The binder covers a patch of a bacterial carrier domain-containing protein where short helical stretches meet loops, mixing hydrophobic side chains with polar groups and exposed backbone. It is a nanobody, numbered sequentially along its chain, and it began by reaching this surface through CDR2 and CDR3. All effects on binding described here come from predicted structures, with neither structures nor outcomes measured in a laboratory.

Target sequence: MLTQDAIHGIILQALNNINDERGPDEQLVVGLDTRLFGADAVLDSLSLVSVIVDVEAAVSDASGREISLTDDRAMSQPVSPFTDVNALTAYIQQLLSE

Starting design: QVQLVESGGGLAQAGGSLRLSCAASGRTISTFTMAWFRQPPGKEREFVAAGSRSGRSTYYADSVKGRFTISRDNAKNTVYLQMNSLKPEDTAVYYCAANFLPYLREEEFADYWGQGTQVTVSS

Modelled complex:
């Protein structure tokens, strides 16, 4: 089972990898409370899908479990899994515990 | 270039029905989570219904559950909101919304919006 810190690291690395593709005027400031999507978000939803796919692959490799962050079950979650890094981490932990 | 255009609004009597349409262009709706929101007079815009990219998963606000149905027709690139058992409280401007995530239940998560269609339900 991956720790919360390991999952945070995977997500932050995927977000920081976006910065490798951006110019100096477009660099994201990335942290645990950074809004991923929604009001005041740093990403549009296409960019966020790309990050989510990368995170999904990294989590599956690290845990040995195949999980999907793009599965329809996200729709019925009591809160959005995609608001910020902490929300995404919690959703990943939930999926891994099932 | 994605555009969403609502139609089908109008005047209805309480207990009546209306069907709203949201025609998409620029991209197939199979790539979108699609949702309906509404803004009642003098109130904030509120969530009504959402349908997953496959159309297999749906979610409804409690106030419309059992009365409204979201559906899609990929061949026409169109999403629908069937509204039955209409109440005066359903009076609002109805908006179609879309994003690429498997979640769209808050308005701040929408990438694309239609311009809205008025629904008025008289008692």
């Amino acid at each position: 089972m991956l720790t919360q810190d390991a999952i945070h690291g995977i997500i932050l690395q995927a977000l920081n990898n976006i910065n490798d593709e951006r110019g100096p005027d477009e660099q994201l400031v990335v942290g645990l409370d950074t809004r991923l999507f929604g009001a005041d978000a740093v990403l549009d939803s296409l960019s966020l899908v790309s990050v989510i796919v990368d995170v999904e692959a990294a989590v599956s490799d690290a845990s040995g479990r195949e999980i999907s962050l793009t599965d329809d079950r996200a729709m019925s979650q009591p809160v959005s899994p995609f608001t910020d890094v902490n929300a995404l981490t919690a959703y990943i932990q939930q999926l891994l515990s099932e | 270039q994605v555009q969403l255009v609502e139609s089908g609004g109008g005047l209805a009597q309480a207990g009546g029905s209306l069907r709203l349409s949201c025609a998409a262009s620029g991209r197939t709706i199979s790539t979108f989570t699609m949702a309906w929101f509404r803004q009642p007079p003098g109130k904030e815009r509120e969530f009504v219904a959402a349908g997953s990219r496959s159309g297999r998963s749906t979610y409804y606000a409690d106030s419309v559950k059992g009365r409204f149905t979201i559906s899609r027709d990929n061949a026409k690139n169109t999403v629908y909101l069937q509204m039955n058992s209409l109440k005066p409280e359903d009076t609002a401007v109805y908006y179609c919304a879309a994003n690429f995530l498997p979640y769209l239940r808050e308005e701040e998560f929408a990438d694309y919006w239609g311009q809205g269609t008025q629904v008025t339900v008289s008692s």

The first trial, F109E, replaced a CDR3 ring that lay against target Phe37, Gly38, Ser80 and Thr83. The prediction was that binding went up, and this became the working design. Glu109 kept only Phe37, but binder Leu101 gained target Val49, and binder Ser57 and Tyr59 reached target Met75, the tyrosine leaving Ser76. Removing the ring may have let neighboring residues settle better.

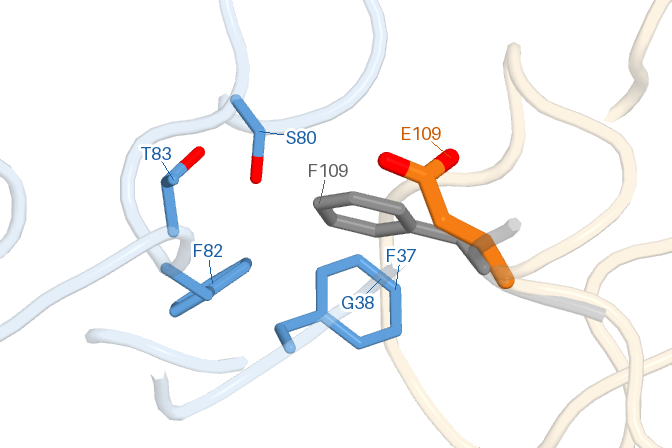
F109E near target Phe37, Gly38, Ser80 and Thr83, with the old side chain gray, the new one orange and target residues blue. These views use one predicted model apiece and draw its polar contacts as dashes; the text counts only contacts that most of the models share.

D111L changed the CDR3 aspartate that hydrogen-bonded to target Ser45. What it did to predicted binding was weaken it sharply. Leu111 only grazed the serine. The lost bond need not explain so large a drop; a bulky hydrophobic group may simply have suited this polar spot poorly.

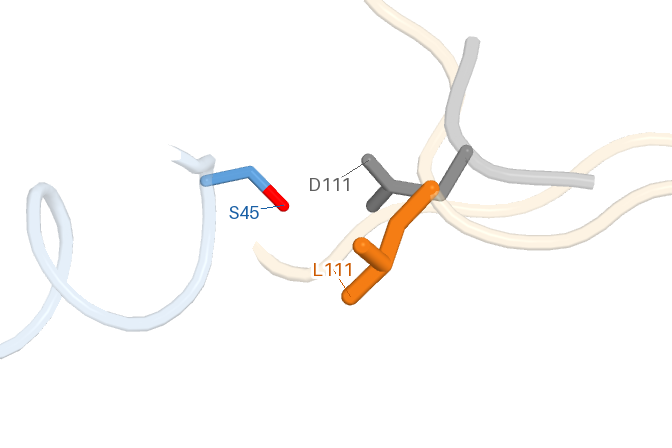
D111L beside target Ser45.

R53Y, Y103L and R105F came together. In CDR2, Arg53 had bonded to the backbone of target Thr70. In CDR3, Tyr103 had nestled among target Phe37, Met75, Gln77 and Val79 through Phe82, bonding to the backbone of Gln77 and Ser80, while Arg105 bonded to that of Met75 and Gln77. The variant ranked far below the working design as a predicted binder. It could not be placed reliably, perhaps because several anchors changed at once.

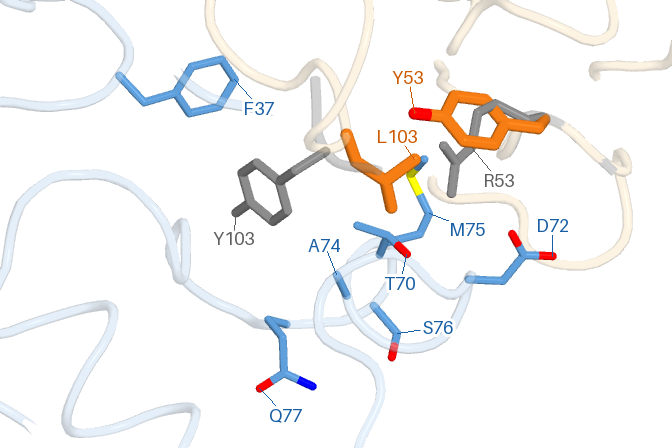
Y103L and R53Y, laid onto the earlier design's pose, near target Phe37, Thr70, Asp72 and Met75.

The next trial combined N99S, Y103F and E109F in CDR3. Asn99 had brushed target Phe37, Glu109 had rested on it, and Tyr103 had held the loop around target Ser80. The computed call was a steep fall in binding. The pose was too uncertain to read. Restoring Phe109 undid the earlier gain and may have contributed, but the three effects could not be separated.

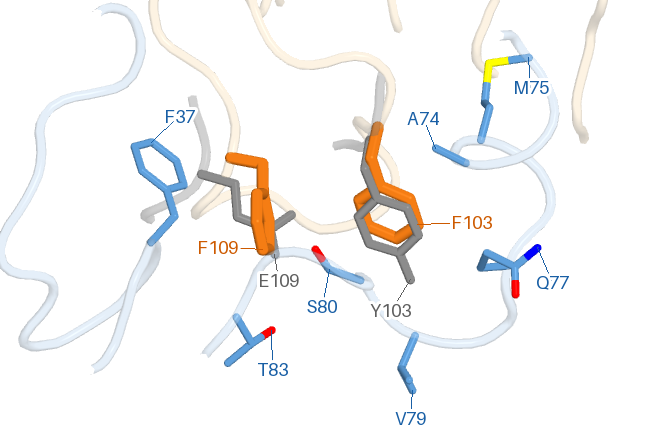
Y103F and E109F near target Phe37, Gln77, Ser80 and Thr83.

R105K exchanged the arginine that bonded to the backbone of target Met75 and Gln77. Its modelled effect was to leave binding about as it was, and arginine stayed. Lys105 bonded to Met75 and lay against it, although both it and binder Tyr103 lacked the bond to Gln77. One long, positive hydrogen-bond donor apparently could stand in for another.

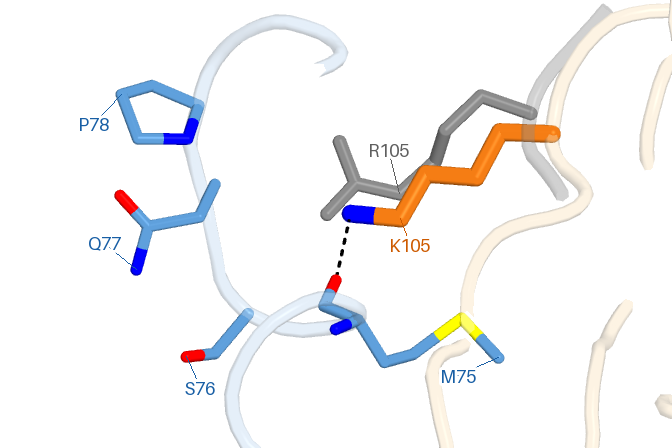
R105K beside target Met75, Ser76, Gln77 and Pro78.

E109D shortened the glutamate resting on target Phe37. With it, the binder was predicted to rank below the working design. Asp109 still met Phe37 and binder Phe100 gained contact with target Ser45, but binder Ser57, Leu101 and Tyr103 lost target Met75, Val49 and Phe37, respectively. With charge unchanged, glutamate's extra length probably mattered.

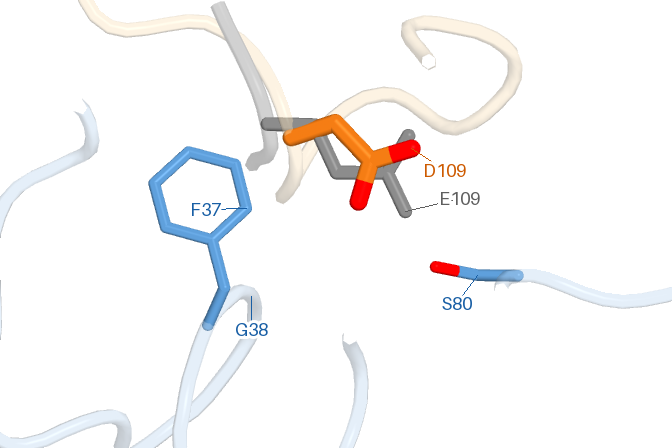
E109D near target Phe37, Gly38 and Ser80.

S57D altered a CDR2 serine lying against target Asp72 and Met75. Predicted binding was flat, so the substitution was set aside. Asp57 kept both contacts and put a like charge near Asp72, while binder Arg53 formed a salt bridge with that same target residue. Repulsion and attraction may have cancelled.

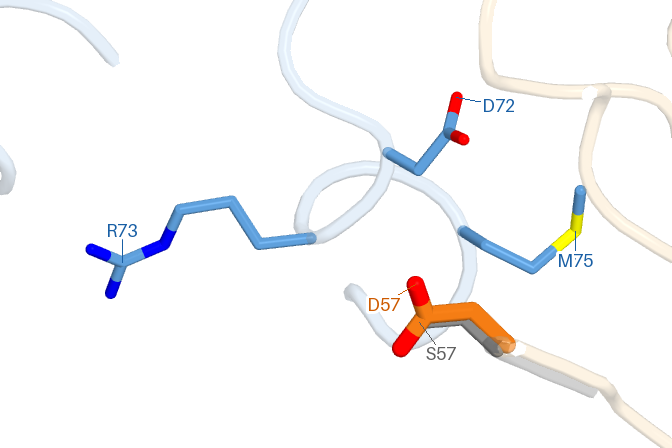
S57D near target Asp72, Arg73 and Met75.

L101M changed the CDR3 leucine set against target Phe37, Leu48 and Val49. It strengthened binding in the prediction and joined the working design. Met101 retained all three partners and added target Phe82. A longer, unbranched side chain plausibly followed the shape of this hydrophobic patch more closely.

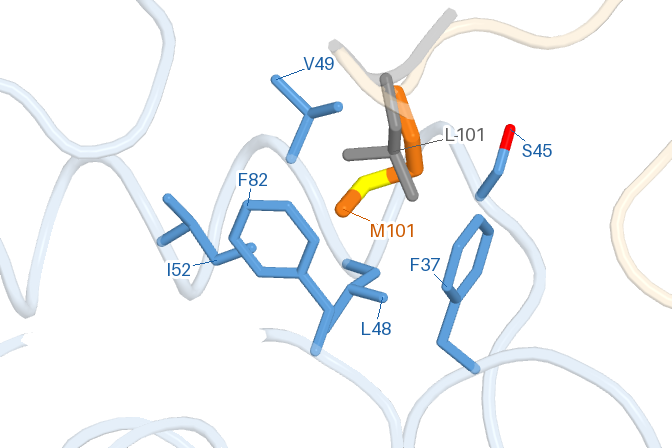
L101M among target Phe37, Leu48, Val49 and Phe82.

R56S replaced a CDR2 arginine that only skimmed target Asp72. The variant was expected to bind about as well as the working design and was not kept. Ser56 formed a hydrogen bond to Asp72 while binder Ser57 lost its own, suggesting that one donor had merely replaced another.

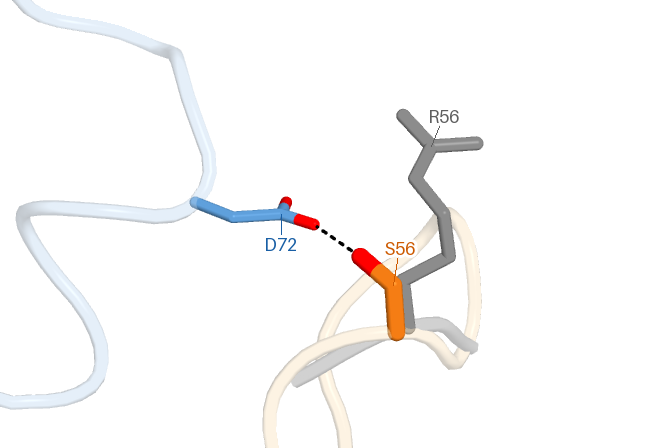
R56S beside target Asp72.

S54T, Y59F and Y103L were tried jointly. In CDR2, Ser54 had bonded to target Asp72 and Tyr59 had leaned on Met75; Tyr103 had filled the site beside target Phe82. The computed verdict was that binding went down. Thr54 and Phe59 preserved their contacts, whereas Leu103 gained target Ala74 but lost Gln77, Val79 and Ser80, including both backbone bonds. Three contacts elsewhere also vanished. The smaller residue at 103 was the likeliest cause, though it was not isolated.

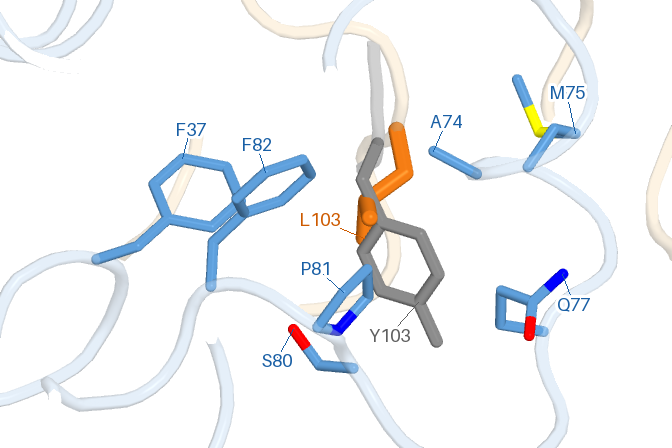
Y103L among target Phe37, Ala74, Pro81 and Phe82.

S52G, P102F and E108N followed. Ser52 of CDR2 had bonded to target Asp72. In CDR3, Pro102 had sat against target Thr70, Ala74 and Phe82 with a backbone bond to Met75, and Glu108 had covered target Gly38 and Ala39. Together the substitutions weakened predicted binding. Asn108 kept its contacts, but Gly52 lost its bond, and Phe102 traded Ala74 and the Met75 bond for Val49. Binder Arg53 also released target Thr70. Losing a hydroxyl or proline's rigidity could each have hurt.

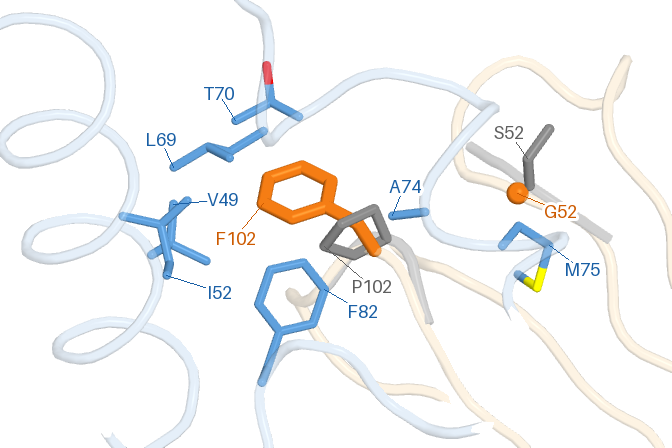
P102F and S52G near target Val49, Thr70, Ala74, Met75 and Phe82.

Next came G51L in CDR2 with F100L and L104I in CDR3. Gly51 had hardly met target Met75, Phe100 had lain on target Ser45 and Leu46 with a backbone bond to the serine, and Leu104 had no stable partner. This binder was predicted to rank above the working design, and all three were carried forward. Leu51 still only grazed Met75, Leu100 just brushed Leu46 and Val49, and Ile104 remained free of steady contact. Binder Met101 lost target Val49, and Pro102 its backbone bond. The contacts did not explain the gain or single out a substitution.

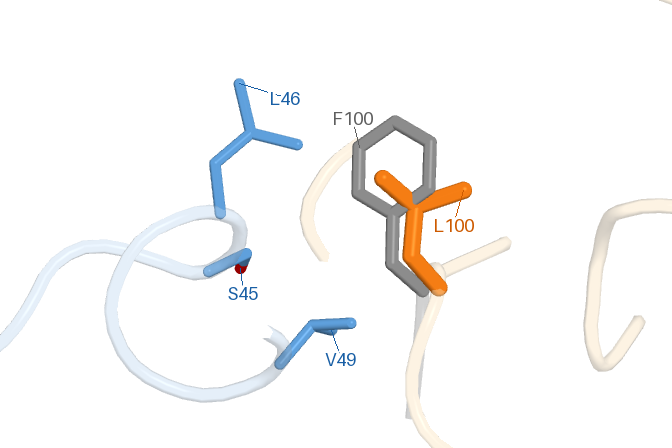
F100L near target Ser45, Leu46 and Val49.

Y103R replaced the tyrosine, which now touched target Phe37, Ala74, Met75, Gln77 and Val79 through Phe82. The call from the prediction was weaker binding. Arg103 made backbone bonds to Ala74 and Gln77 but lost contact with Val79 and Phe82. Hydrogen bonds evidently could not make up for a flat ring in this largely hydrophobic site.

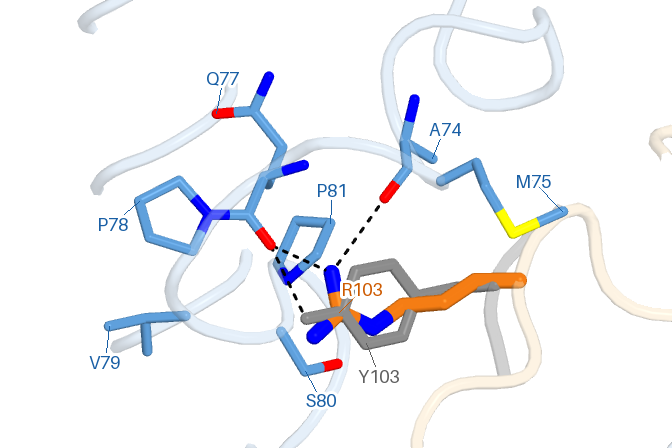
Y103R near target Ala74, Met75, Gln77, Ser80 and Pro81.

L100R, Y103V and R105Q changed three CDR3 residues: the leucine skimming target Leu46 and Val49, the tyrosine beside target Phe82, and the arginine bonded to target Met75 and Gln77. They greatly weakened modelled binding. Arg100 only brushed Val49, Val103 reached just Phe37, Ala74, Met75 and Phe82, and Gln105 made no hydrogen bonds. Loosening two neighboring holds on the same target loop probably contributed, though their shares were unknown.

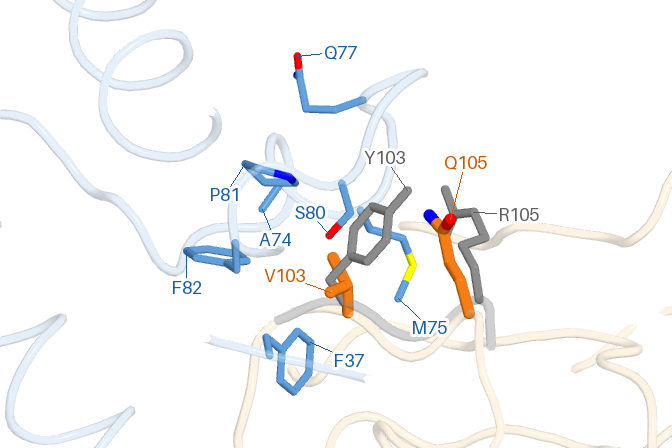
Y103V and R105Q near target Phe37, Met75, Gln77 and Phe82.

D111T returned to the aspartate bonded to target Ser45. With threonine, the binder ranked alongside the working design in predicted binding, and aspartate was retained. Thr111 made only glancing contact, while binder Met101 gained target Ile52 and two contacts elsewhere lapsed. The Ser45 bond thus looked dispensable, which pointed to leucine's bulk or hydrophobicity as the earlier problem.

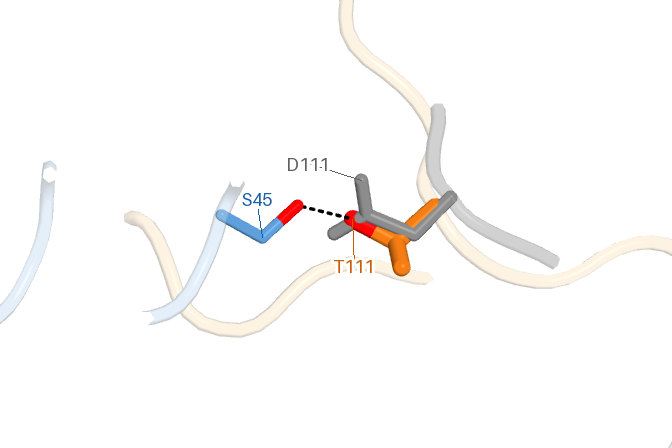
D111T beside target Ser45.

Y103F, now alone, removed the hydroxyl from the tyrosine that bonded to the backbone of target Gln77 and Ser80. Computed binding was essentially level, and tyrosine stayed. Phe103 lost both bonds, along with Ala74 and Met75, yet still covered Phe37, Gln77 and Val79 through Phe82; binder Pro102 regained its bond to target Met75. The ring seemed to matter more than the hydroxyl, so this substitution alone was unlikely to explain the earlier collapse with N99S and E109F.

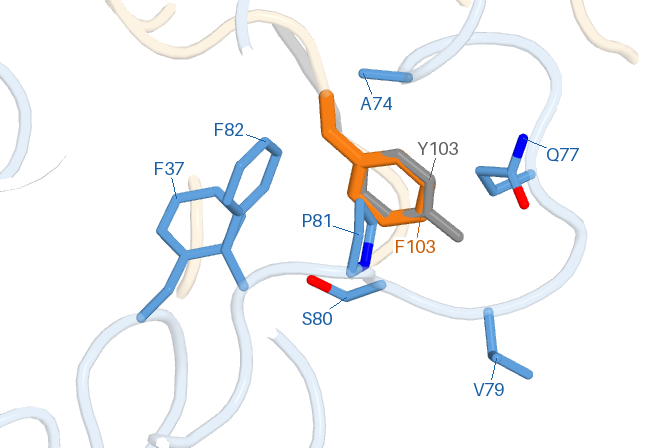
Y103F among target Phe37, Gln77, Val79, Ser80, Pro81 and Phe82.

Y103M put a flexible chain in place of the same tyrosine, wedged between target Phe37 and the loop around Ser80. Its effect was to lower predicted binding. Met103 touched only Phe37, Ser80, Pro81 and Phe82 and made no hydrogen bonds. Hydrophobicity apparently fell short without an aromatic ring's breadth.

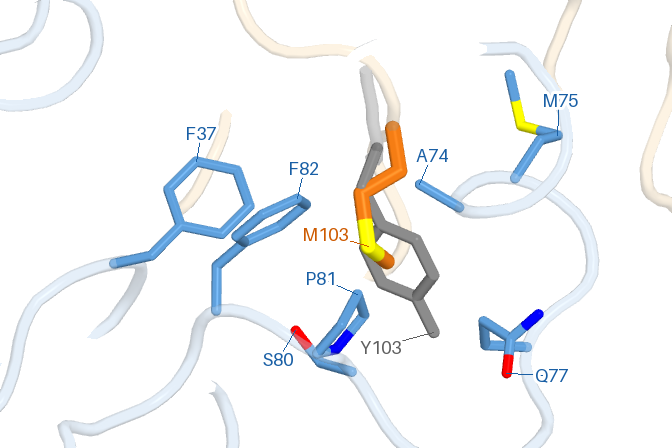
Y103M among target Phe37, Ser80, Pro81 and Phe82.

Y59D changed a CDR2 tyrosine that by now only skirted target Met75. The variant was expected to bind on a par with the working design and was not adopted. Asp59 was equally peripheral, although binder Arg105 lost its bond to target Gln77. The position probably lay too near the rim for its chemistry to matter much.

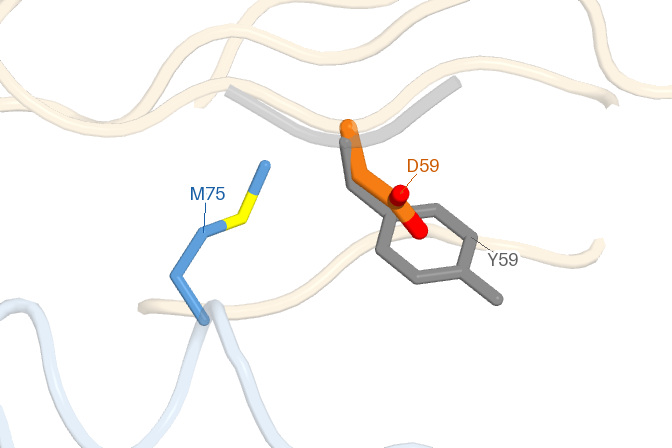
Y59D beside target Met75.

The best design overall carried G51L, F100L, L101M, L104I and F109E. It was predicted to bind far better than the start, with a confidently modelled interface.

Final design: QVQLVESGGGLAQAGGSLRLSCAASGRTISTFTMAWFRQPPGKEREFVAALSRSGRSTYYADSVKGRFTISRDNAKNTVYLQMNSLKPEDTAVYYCAANLMPYIREEEEADYWGQGTQVTVSS

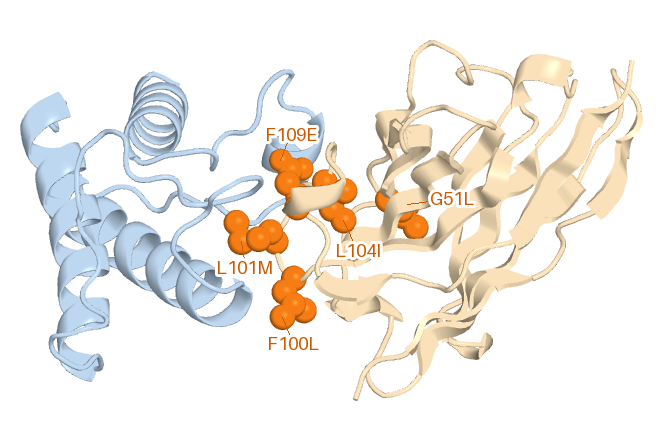
The whole final complex, with the target pale blue, the binder pale orange and side chains that differ from the start shown as orange spheres.

The predictions favored a hydrophobic CDR3 core around target Phe37 and Phe82: methionine at binder position 101 and tyrosine or phenylalanine at 103. Pro102 lay between them, though it was never changed alone. Arginine or lysine served at 105 to bond with the target backbone near Met75, and glutamate was preferred at 109. In CDR2, Ser52, Ser54 and Ser57 offered hydroxyls to target Asp72 and Arg53 held the backbone of Thr70, while positions 56, 57 and 59 each tolerated a change. Leu51, Leu100 and Ile104 were supported only as a set. Position 111 accepted aspartate or threonine, both small and polar. The predictions argued against non-aromatic residues at 103, leucine at 111, phenylalanine or aspartate at 109, and changing several anchoring residues at once.